# Substitutions in a nanobody directed at the UvrC GIY-YIG domain

The target was the GIY-YIG domain of UvrABC system protein C from *Thermosipho africanus*.

Target sequence: EKPGVYIFKNGSEYIYIGKAKNLKRRLNSHFSLKEEKSRLIVEESNSLEVIIVKNEKEALLLEATLIFKHKPKYNI

Starting nanobody, numbered sequentially along the chain: EVQLVESGGGVVQPGGSLRLSCAASGFTSDVYIMYWYRQAAGIERELIAAIFIDGDTSYVDSVKGRFTISRDNSENTMYLQMNSLRAEDTGLYYCARLNIVPVGSPRRNRKIWGQGTLVTVSS

Here is the predicted structure of the unmutated complex.
């Protein structure tokens, strides 16, 4: 229901970072067990953190910044 | 502190049904994802089903159409209805919970595991 960025982690290791217009709806679509990448992200992660932002533009910019900084395992 | 306790496992004949329960106790977040995993002897634990924030569900192909995940928010309990059981479904079944938290939250809000309940499908 709010735009933002979501971060899957395993301890200090960054597994996957994404953005959403609606965090709840996007997280649901990302957890389809039918896709191997999505299944691996869920299986390898032990935490899921979120950052809520004002709008989609801020979410996009924040996502790009965090992906560049942390280079998560499944974002490349 | 959150704890997960599985129950409902047992011995059943091929073609039979079981319903597993995963009860959460302690303070829990309003935003979380729940999972069922299973582990057969000599095999790594595998994720088989998930129920998401909005109640949508997803399954791996090997159980799709036979297993149904559901939850009862009033009792803080998740269920796995297992129908048309086969010998290959034998294993230790775990539930797990992944809380969704703001960045910077204490790490004790990480993925939480139950202790497992044994399901044996044999004639």
């Amino acid at each position: 229901e709010k735009p933002g960025v979501y971060i899957f982690k395993n301890g200090s290791e960054y597994i996957y970072i994404g953005k959403a217009k609606n965090l709840k709806r996007r997280l649901n679509s990302h957890f389809s067990l039918k896709e191997e990448k999505s299944r691996l992200i869920v299986e390898e992660s032990n935490s899921l953190e979120v950052i809520i932002v004002k709008n989609e533009k801020e979410a996009l910019l924040l996502e790009a910044t965090l992906i560049f900084k942390h280079k998560p395992k499944y974002n490349i | 502190e959150v704890q997960l306790v599985e129950s409902g496992g047992g011995v059943v004949q091929p073609g039979g049904s079981l319903r597993l329960s995963c009860a959460a106790s302690g303070f829990t977040s309003d935003v979380y994802i729940m999972y069922w995993y299973r582990q057969a002897a000599g095999i790594e634990r595998e994720l088989i089903a998930a129920i998401f924030i909005d109640g949508d569900t997803s399954y791996v192909d090997s159980v799709k159409g036979r297993f149904t995940i559901s939850r009862d928010n009033s009792e803080n309990t998740m269920y796995l209805q297992m129908n048309s059981l086969r010998a290959e479904d034998t294993g230790l079944y775990y539930c797990a919970r992944l809380n969704i938290v703001p960045v910077g939250s204490p790490r004790r809000n990480r993925k939480i595991w139950g202790q497992g309940t044994l399901v044996t499908v044999s004639s």

All structures were predicted, and the binding outcomes were computed from them rather than measured.

## The CDR2 and CDR3 contacts

The nanobody mutant S58I/L98V/V101W underperformed the starting design, the initial baseline, in silico. In CDR2, Ser58 had hydrogen-bonded to the backbone of target Leu33. In CDR3, Leu98 had rested against target Ser47 and Leu48, while Val101 paired its backbone with target Leu48 and Val50. The mutant could not be placed reliably on the target, and no single substitution could be blamed.

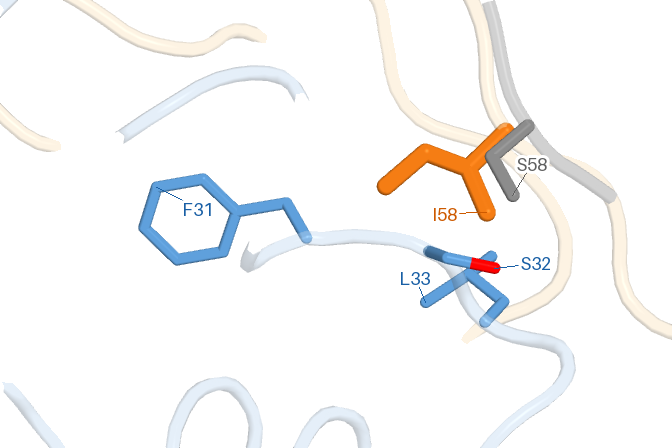
S58I is shown near target Phe31, Ser32 and Leu33, with the mutant laid onto the earlier design's pose, the old side chain gray, the new one orange and target residues blue. Throughout, dashed lines are the polar contacts of just the one model drawn; the discussion ignores those that don't recur across predictions.

V103P, in CDR3, was predicted to impair binding. Val103 had lain against target Glu49 and Ile51 and shared a backbone hydrogen bond with target Val50. Proline lacks an amide hydrogen and restricts the backbone, so it may have disrupted this pairing, although no dependable model of the complex emerged.

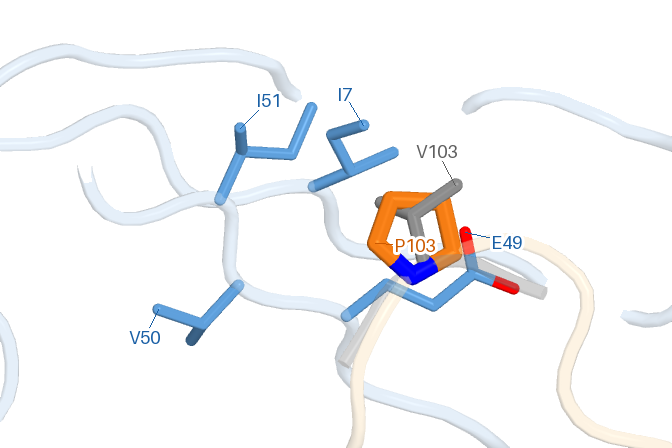
V103P is shown with target Ile7, Glu49, Val50 and Ile51.

With I100L, predicted binding was weaker. Ile100 of CDR3 had contacted target Leu27 and Leu48, whereas the mutant's binding mode was uncertain. Since leucine matches isoleucine in size and hydrophobic character, the site appeared sensitive to where the side chain branches.

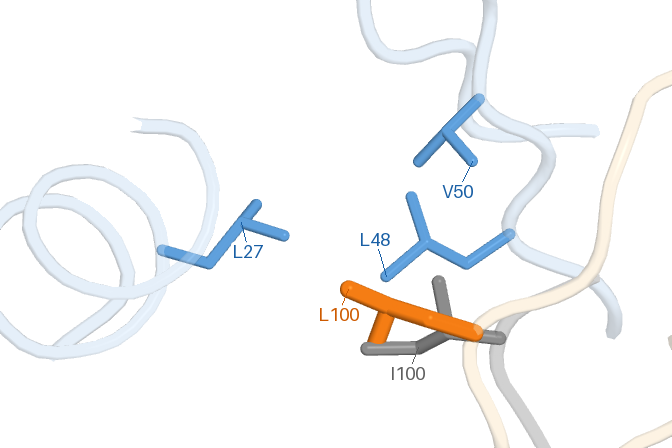
I100L is shown beside target Leu27, Leu48 and Val50.

D54L, in CDR2, was predicted to improve binding greatly and became the baseline. Asp54 had packed only against target Asn28. Leucine kept that contact, reached target Lys24 and formed a hydrogen bond from its backbone to Asn28. Elsewhere, nanobody Lys111 gained a bond to the backbone of target Ser45. Although a nearby lysine might seem to invite an acid, its long aliphatic stem can also support a nonpolar neighbour, which may explain the preference.

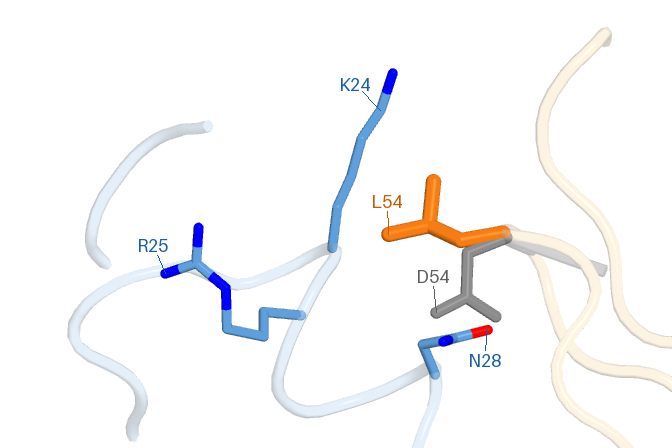
D54L is shown with target Lys24, Arg25 and Asn28.

S58Y underperformed this new baseline in silico. Tyrosine lay against target Leu33 and Lys34 but lost the serine's hydrogen bond to the Leu33 backbone. Nanobody Leu47 also parted from target Val42 and Glu43, and Ile100 from target Val50. The bulky ring probably shifted the interface at a cost that new contacts, including a bond from nanobody Tyr37 to target Glu43, did not offset.

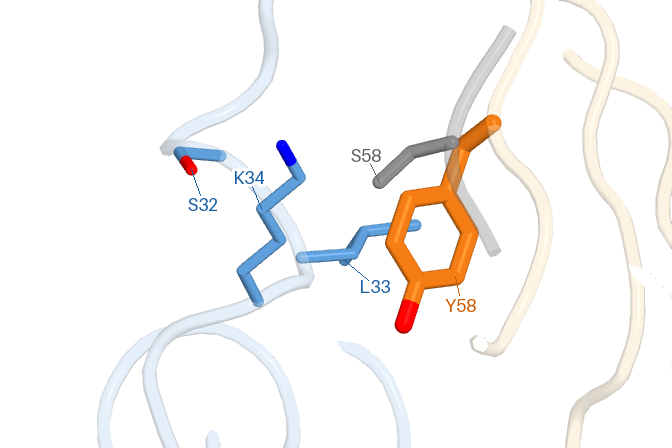
S58Y is shown near target Ser32, Leu33 and Lys34.

R110L, in CDR3, left predicted binding essentially unchanged and was not retained. Arg110 only grazed target Asn46 in this baseline, and the closer packing of leucine against that polar residue brought no evident benefit.

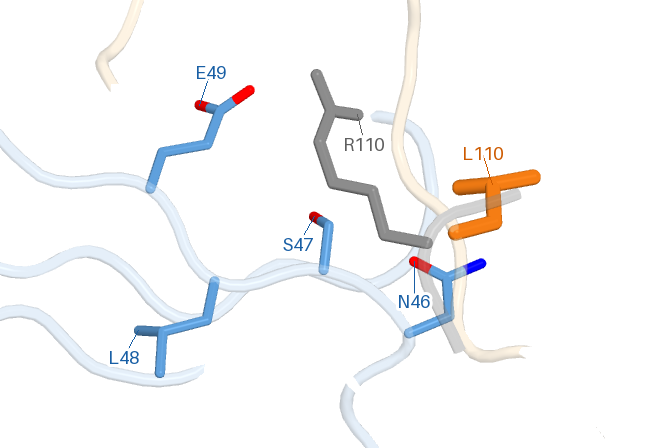
R110L is shown alongside target Asn46, Ser47, Leu48 and Glu49.

## The loops around target Lys24, Asn28 and Leu48

Predicted binding was stronger for V31D/L54I/N99Y, which became the baseline. In CDR1, Val31 had lacked a steady partner, while Asp31 brushed the oppositely charged target Lys24. Tyr99 in CDR3, like the asparagine before it, scarcely reached target Leu48. Ile54 kept its packing against target Asn28 but lost the backbone hydrogen bond and the Lys24 contact. Elsewhere, Val101 gained contact with target Glu49, while Ile53 left target Asn28 and Lys111 lost its backbone pairing with target Asn46. These mixed changes did not readily explain the gain.

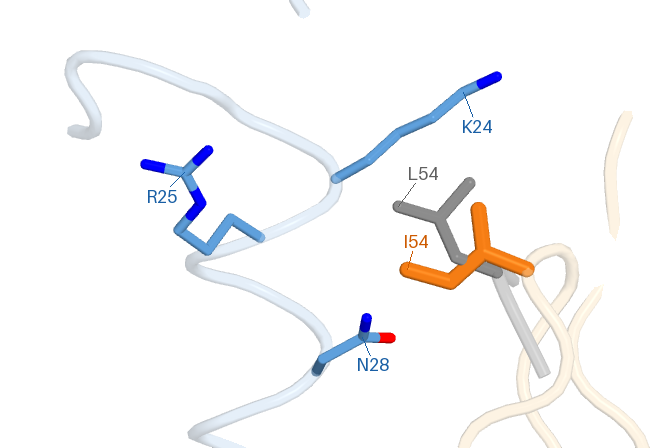
L54I is shown with target Lys24, Arg25 and Asn28.

I100T was predicted to impair binding severely. Ile100 had been seated against target Leu48 and Val50, and no trustworthy arrangement was found for the mutant. Threonine preserves the branching of isoleucine but is smaller and polar, suggesting that this patch needed nonpolar bulk as well as shape.

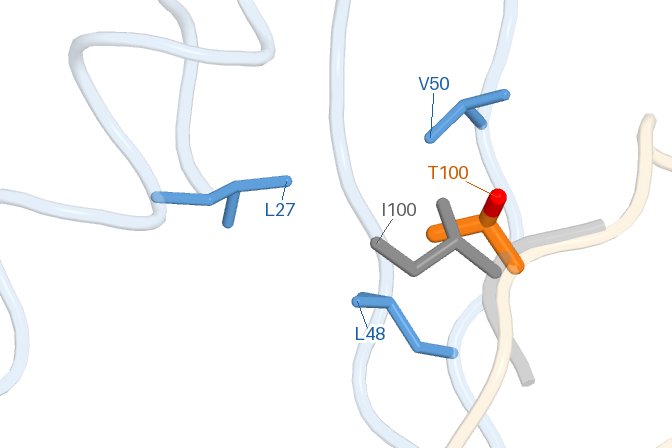
I100T is shown beside target Leu27, Leu48 and Val50.

The mutant I53R/L98N/I100R underperformed by a wide margin in silico. It replaced the nonpolar side chains that had met target Lys24 (Ile53), Ser47 and Leu48 (Leu98), and Leu48 and Val50 (Ile100), and its position on the target was unresolved. Burying polar groups and placing arginine beside a lysine were both plausible penalties, but their effects could not be separated.

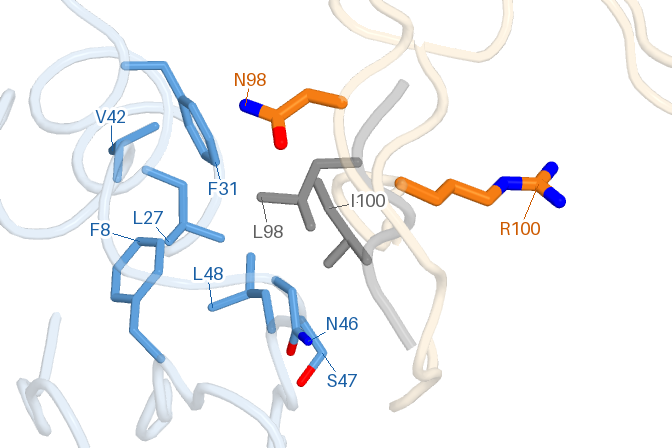
L98N and I100R are shown among target Phe8, Leu27, Phe31, Val42, Asn46, Ser47 and Leu48.

I54L outperformed the baseline in silico and was carried forward with Asp31 and Tyr99. Leucine recovered the contact with target Lys24 and the backbone hydrogen bond to target Asn28. Nanobody Ile53 also packed against Asn28 again, and the backbones of Gly55 and Asp56 bonded to it. Leucine, which branches farther from the main chain, seemed to let CDR2 settle around the asparagine. Because this mutant differed from the earlier Leu54 baseline only by V31D/N99Y, that pair was evidently helpful, though neither member was tested alone.

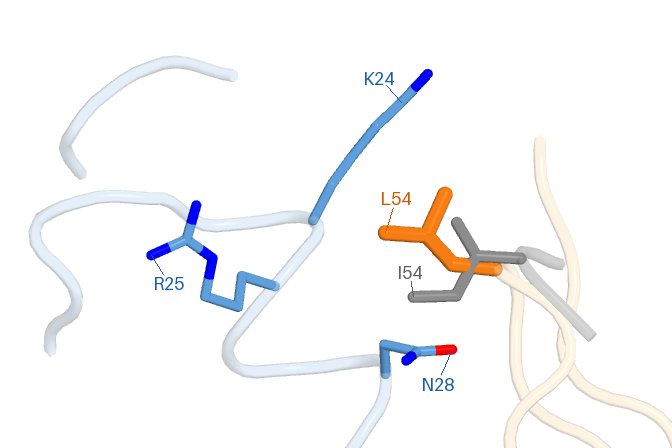
I54L is shown with target Lys24, Arg25 and Asn28.

## CDR2 along target Asn28 to Lys34

For D56K/S58Y/R110H, predicted binding was much weaker. Asp56 had held target Asn28 through backbone and side-chain hydrogen bonds, whereas Lys56 hardly met it. Tyr58 contacted target Ser32 and Leu33 and bonded to the backbones of Leu33 and Lys34. In CDR3, His110 stayed against target Ser47 and Glu49 but lacked the salt bridge that Arg110 made with Glu49 in this baseline. Nanobody Lys111 also lost its bonds to target Val42 and Ser45. The lost polar contacts may have acted together.

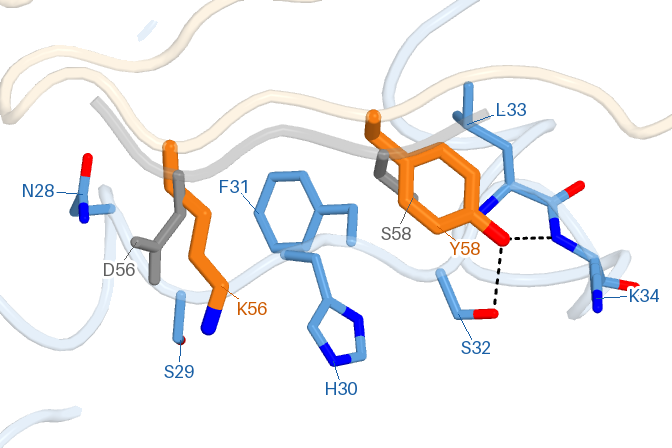
S58Y and D56K are shown along the target segment from Asn28 to Lys34.

L54D was predicted to impair binding. Aspartate still touched target Asn28 but lost the backbone bond to it and the contact with target Lys24. Packing by nanobody Ile53 and the backbone bonds from Gly55 and Asp56, all to Asn28, also disappeared, supporting the inference that leucine organised the surrounding loop.

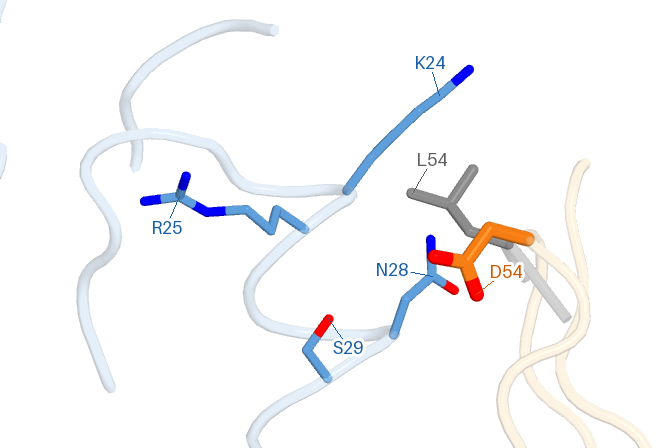
L54D is shown near target Lys24, Arg25, Asn28 and Ser29.

D56K alone performed on a par with the baseline in silico and was not adopted. Lysine gave up the side-chain hydrogen bond to target Asn28, but preserved the backbone bond and packing and reached target Ser29. The carboxylate thus seemed dispensable, and D56K by itself did not account for the decline of D56K/S58Y/R110H.

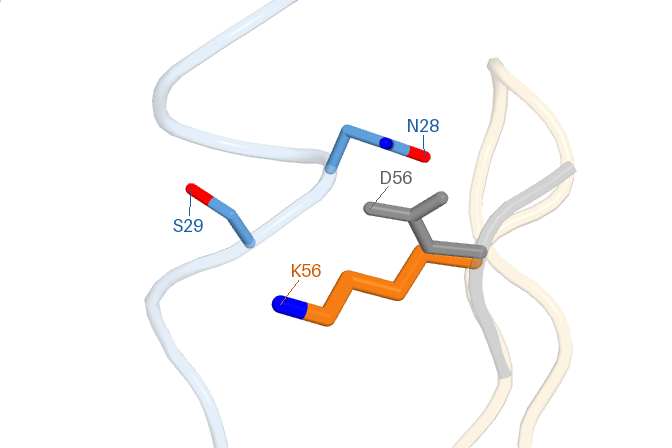
D56K is shown beside target Asn28 and Ser29.

Predicted binding was about the same with Y59I, and the baseline was kept. Both side chains only skimmed target Leu33 and Lys34, consistent with a peripheral position, and a new contact between nanobody Val60 and target Leu33 made no apparent difference.

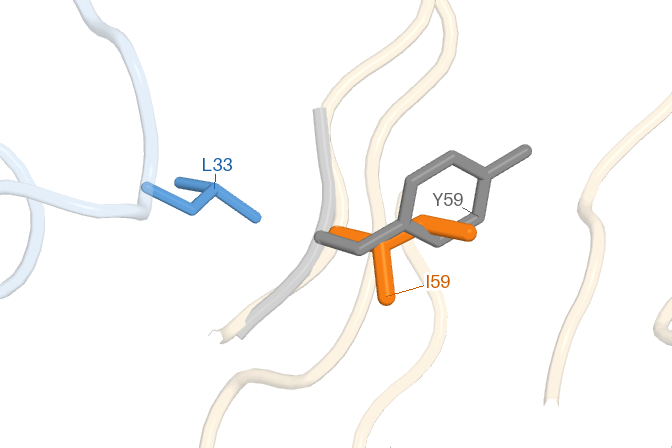
Y59I is shown with target Leu33.

## CDR3 along the target strand

P102I greatly underperformed the baseline in silico. Pro102 had made only glancing contact with target Val50, whereas isoleucine packed against both Val50 and Ile52. However, nanobody Val101 and Arg110 lost their contacts with target Glu49, including the salt bridge. The rigid proline probably mattered for holding the loop in a shape that positioned these residues.

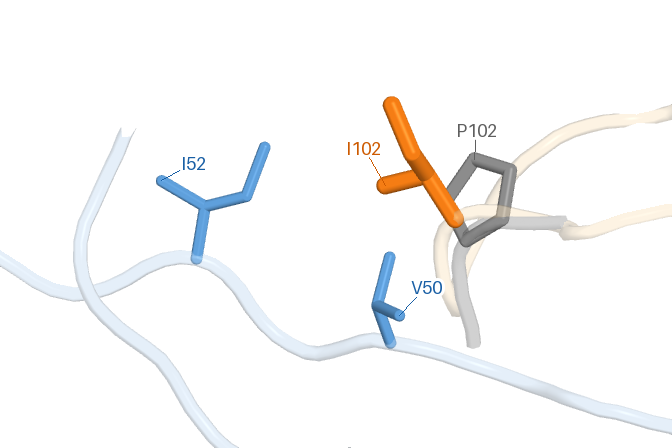
P102I is shown beside target Val50 and Ile52.

With R110S, predicted binding was weaker. Serine remained against target Ser47 and gained hydrogen bonds to the backbones of target Asn46 and Leu48, but lost the packing and salt bridge with Glu49. CDR2 also loosened around target Asn28. The added bonds apparently could not replace the reach and charge of arginine.

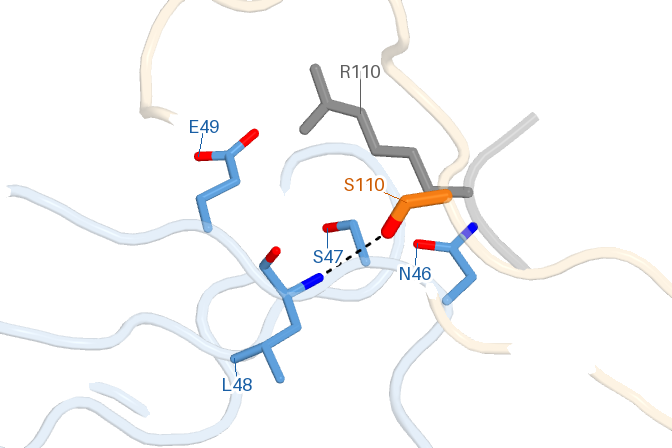
R110S is shown with target Asn46, Ser47, Leu48 and Glu49.

R110P was predicted to impair binding sharply. Of the arginine's contacts, proline retained only that with target Ser47, and nanobody Asp56 lost its backbone bond to target Asn28. Proline removed the salt bridge without supplying serine's hydrogen bonds and may also have strained the loop, which could explain the larger penalty.

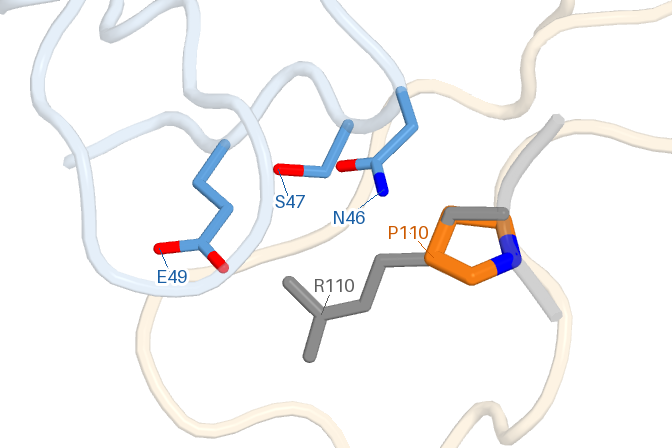
R110P is shown near target Asn46, Ser47 and Glu49.

## The interface as a whole

The best design overall was V31D/D54L/N99Y. Its interface was modelled with confidence, and its predicted binding was much stronger than that of the starting nanobody.

Final sequence: EVQLVESGGGVVQPGGSLRLSCAASGFTSDDYIMYWYRQAAGIERELIAAIFILGDTSYVDSVKGRFTISRDNSENTMYLQMNSLRAEDTGLYYCARLYIVPVGSPRRNRKIWGQGTLVTVSS

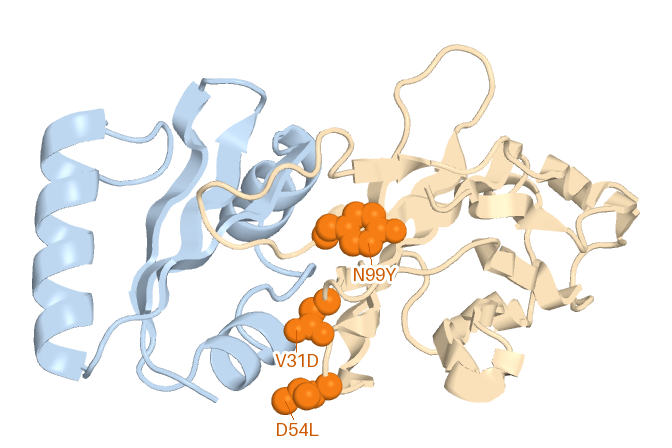
The whole final complex is shown with the target pale blue, the nanobody pale orange and the side chains that differ from the start as orange spheres.

The predictions favored a binder that engaged both the target helix bearing Lys24 and Asn28 and the strand from Asn46 to Ile51. At the helix, they preferred leucine to isoleucine or aspartate at nanobody position 54, with Phe52 and Ile53 packing alongside and the CDR2 backbone bonding to target Asn28. Nearby, small, polar Ser58 suited target Leu33 better than tyrosine did, while position 56 tolerated lysine and position 59 isoleucine. Asp31 and Tyr99 were favored as a pair despite their marginal contacts.

Along the strand, the predictions favored a nonpolar CDR3 surface comprising Leu98, Ile100, Val101 and Val103, with the valines pairing with the target backbone and Pro102 apparently setting the loop's shape. Nanobody Lys111 bonded to the backbone of target Val42 and Ser45, and arginine was preferred at position 110 once it could reach target Glu49. The changes to avoid, by these predictions, were polar or differently branched residues at position 100, proline at 103 or 110, and substitutions that added local packing at the expense of existing hydrogen bonds or the salt bridge.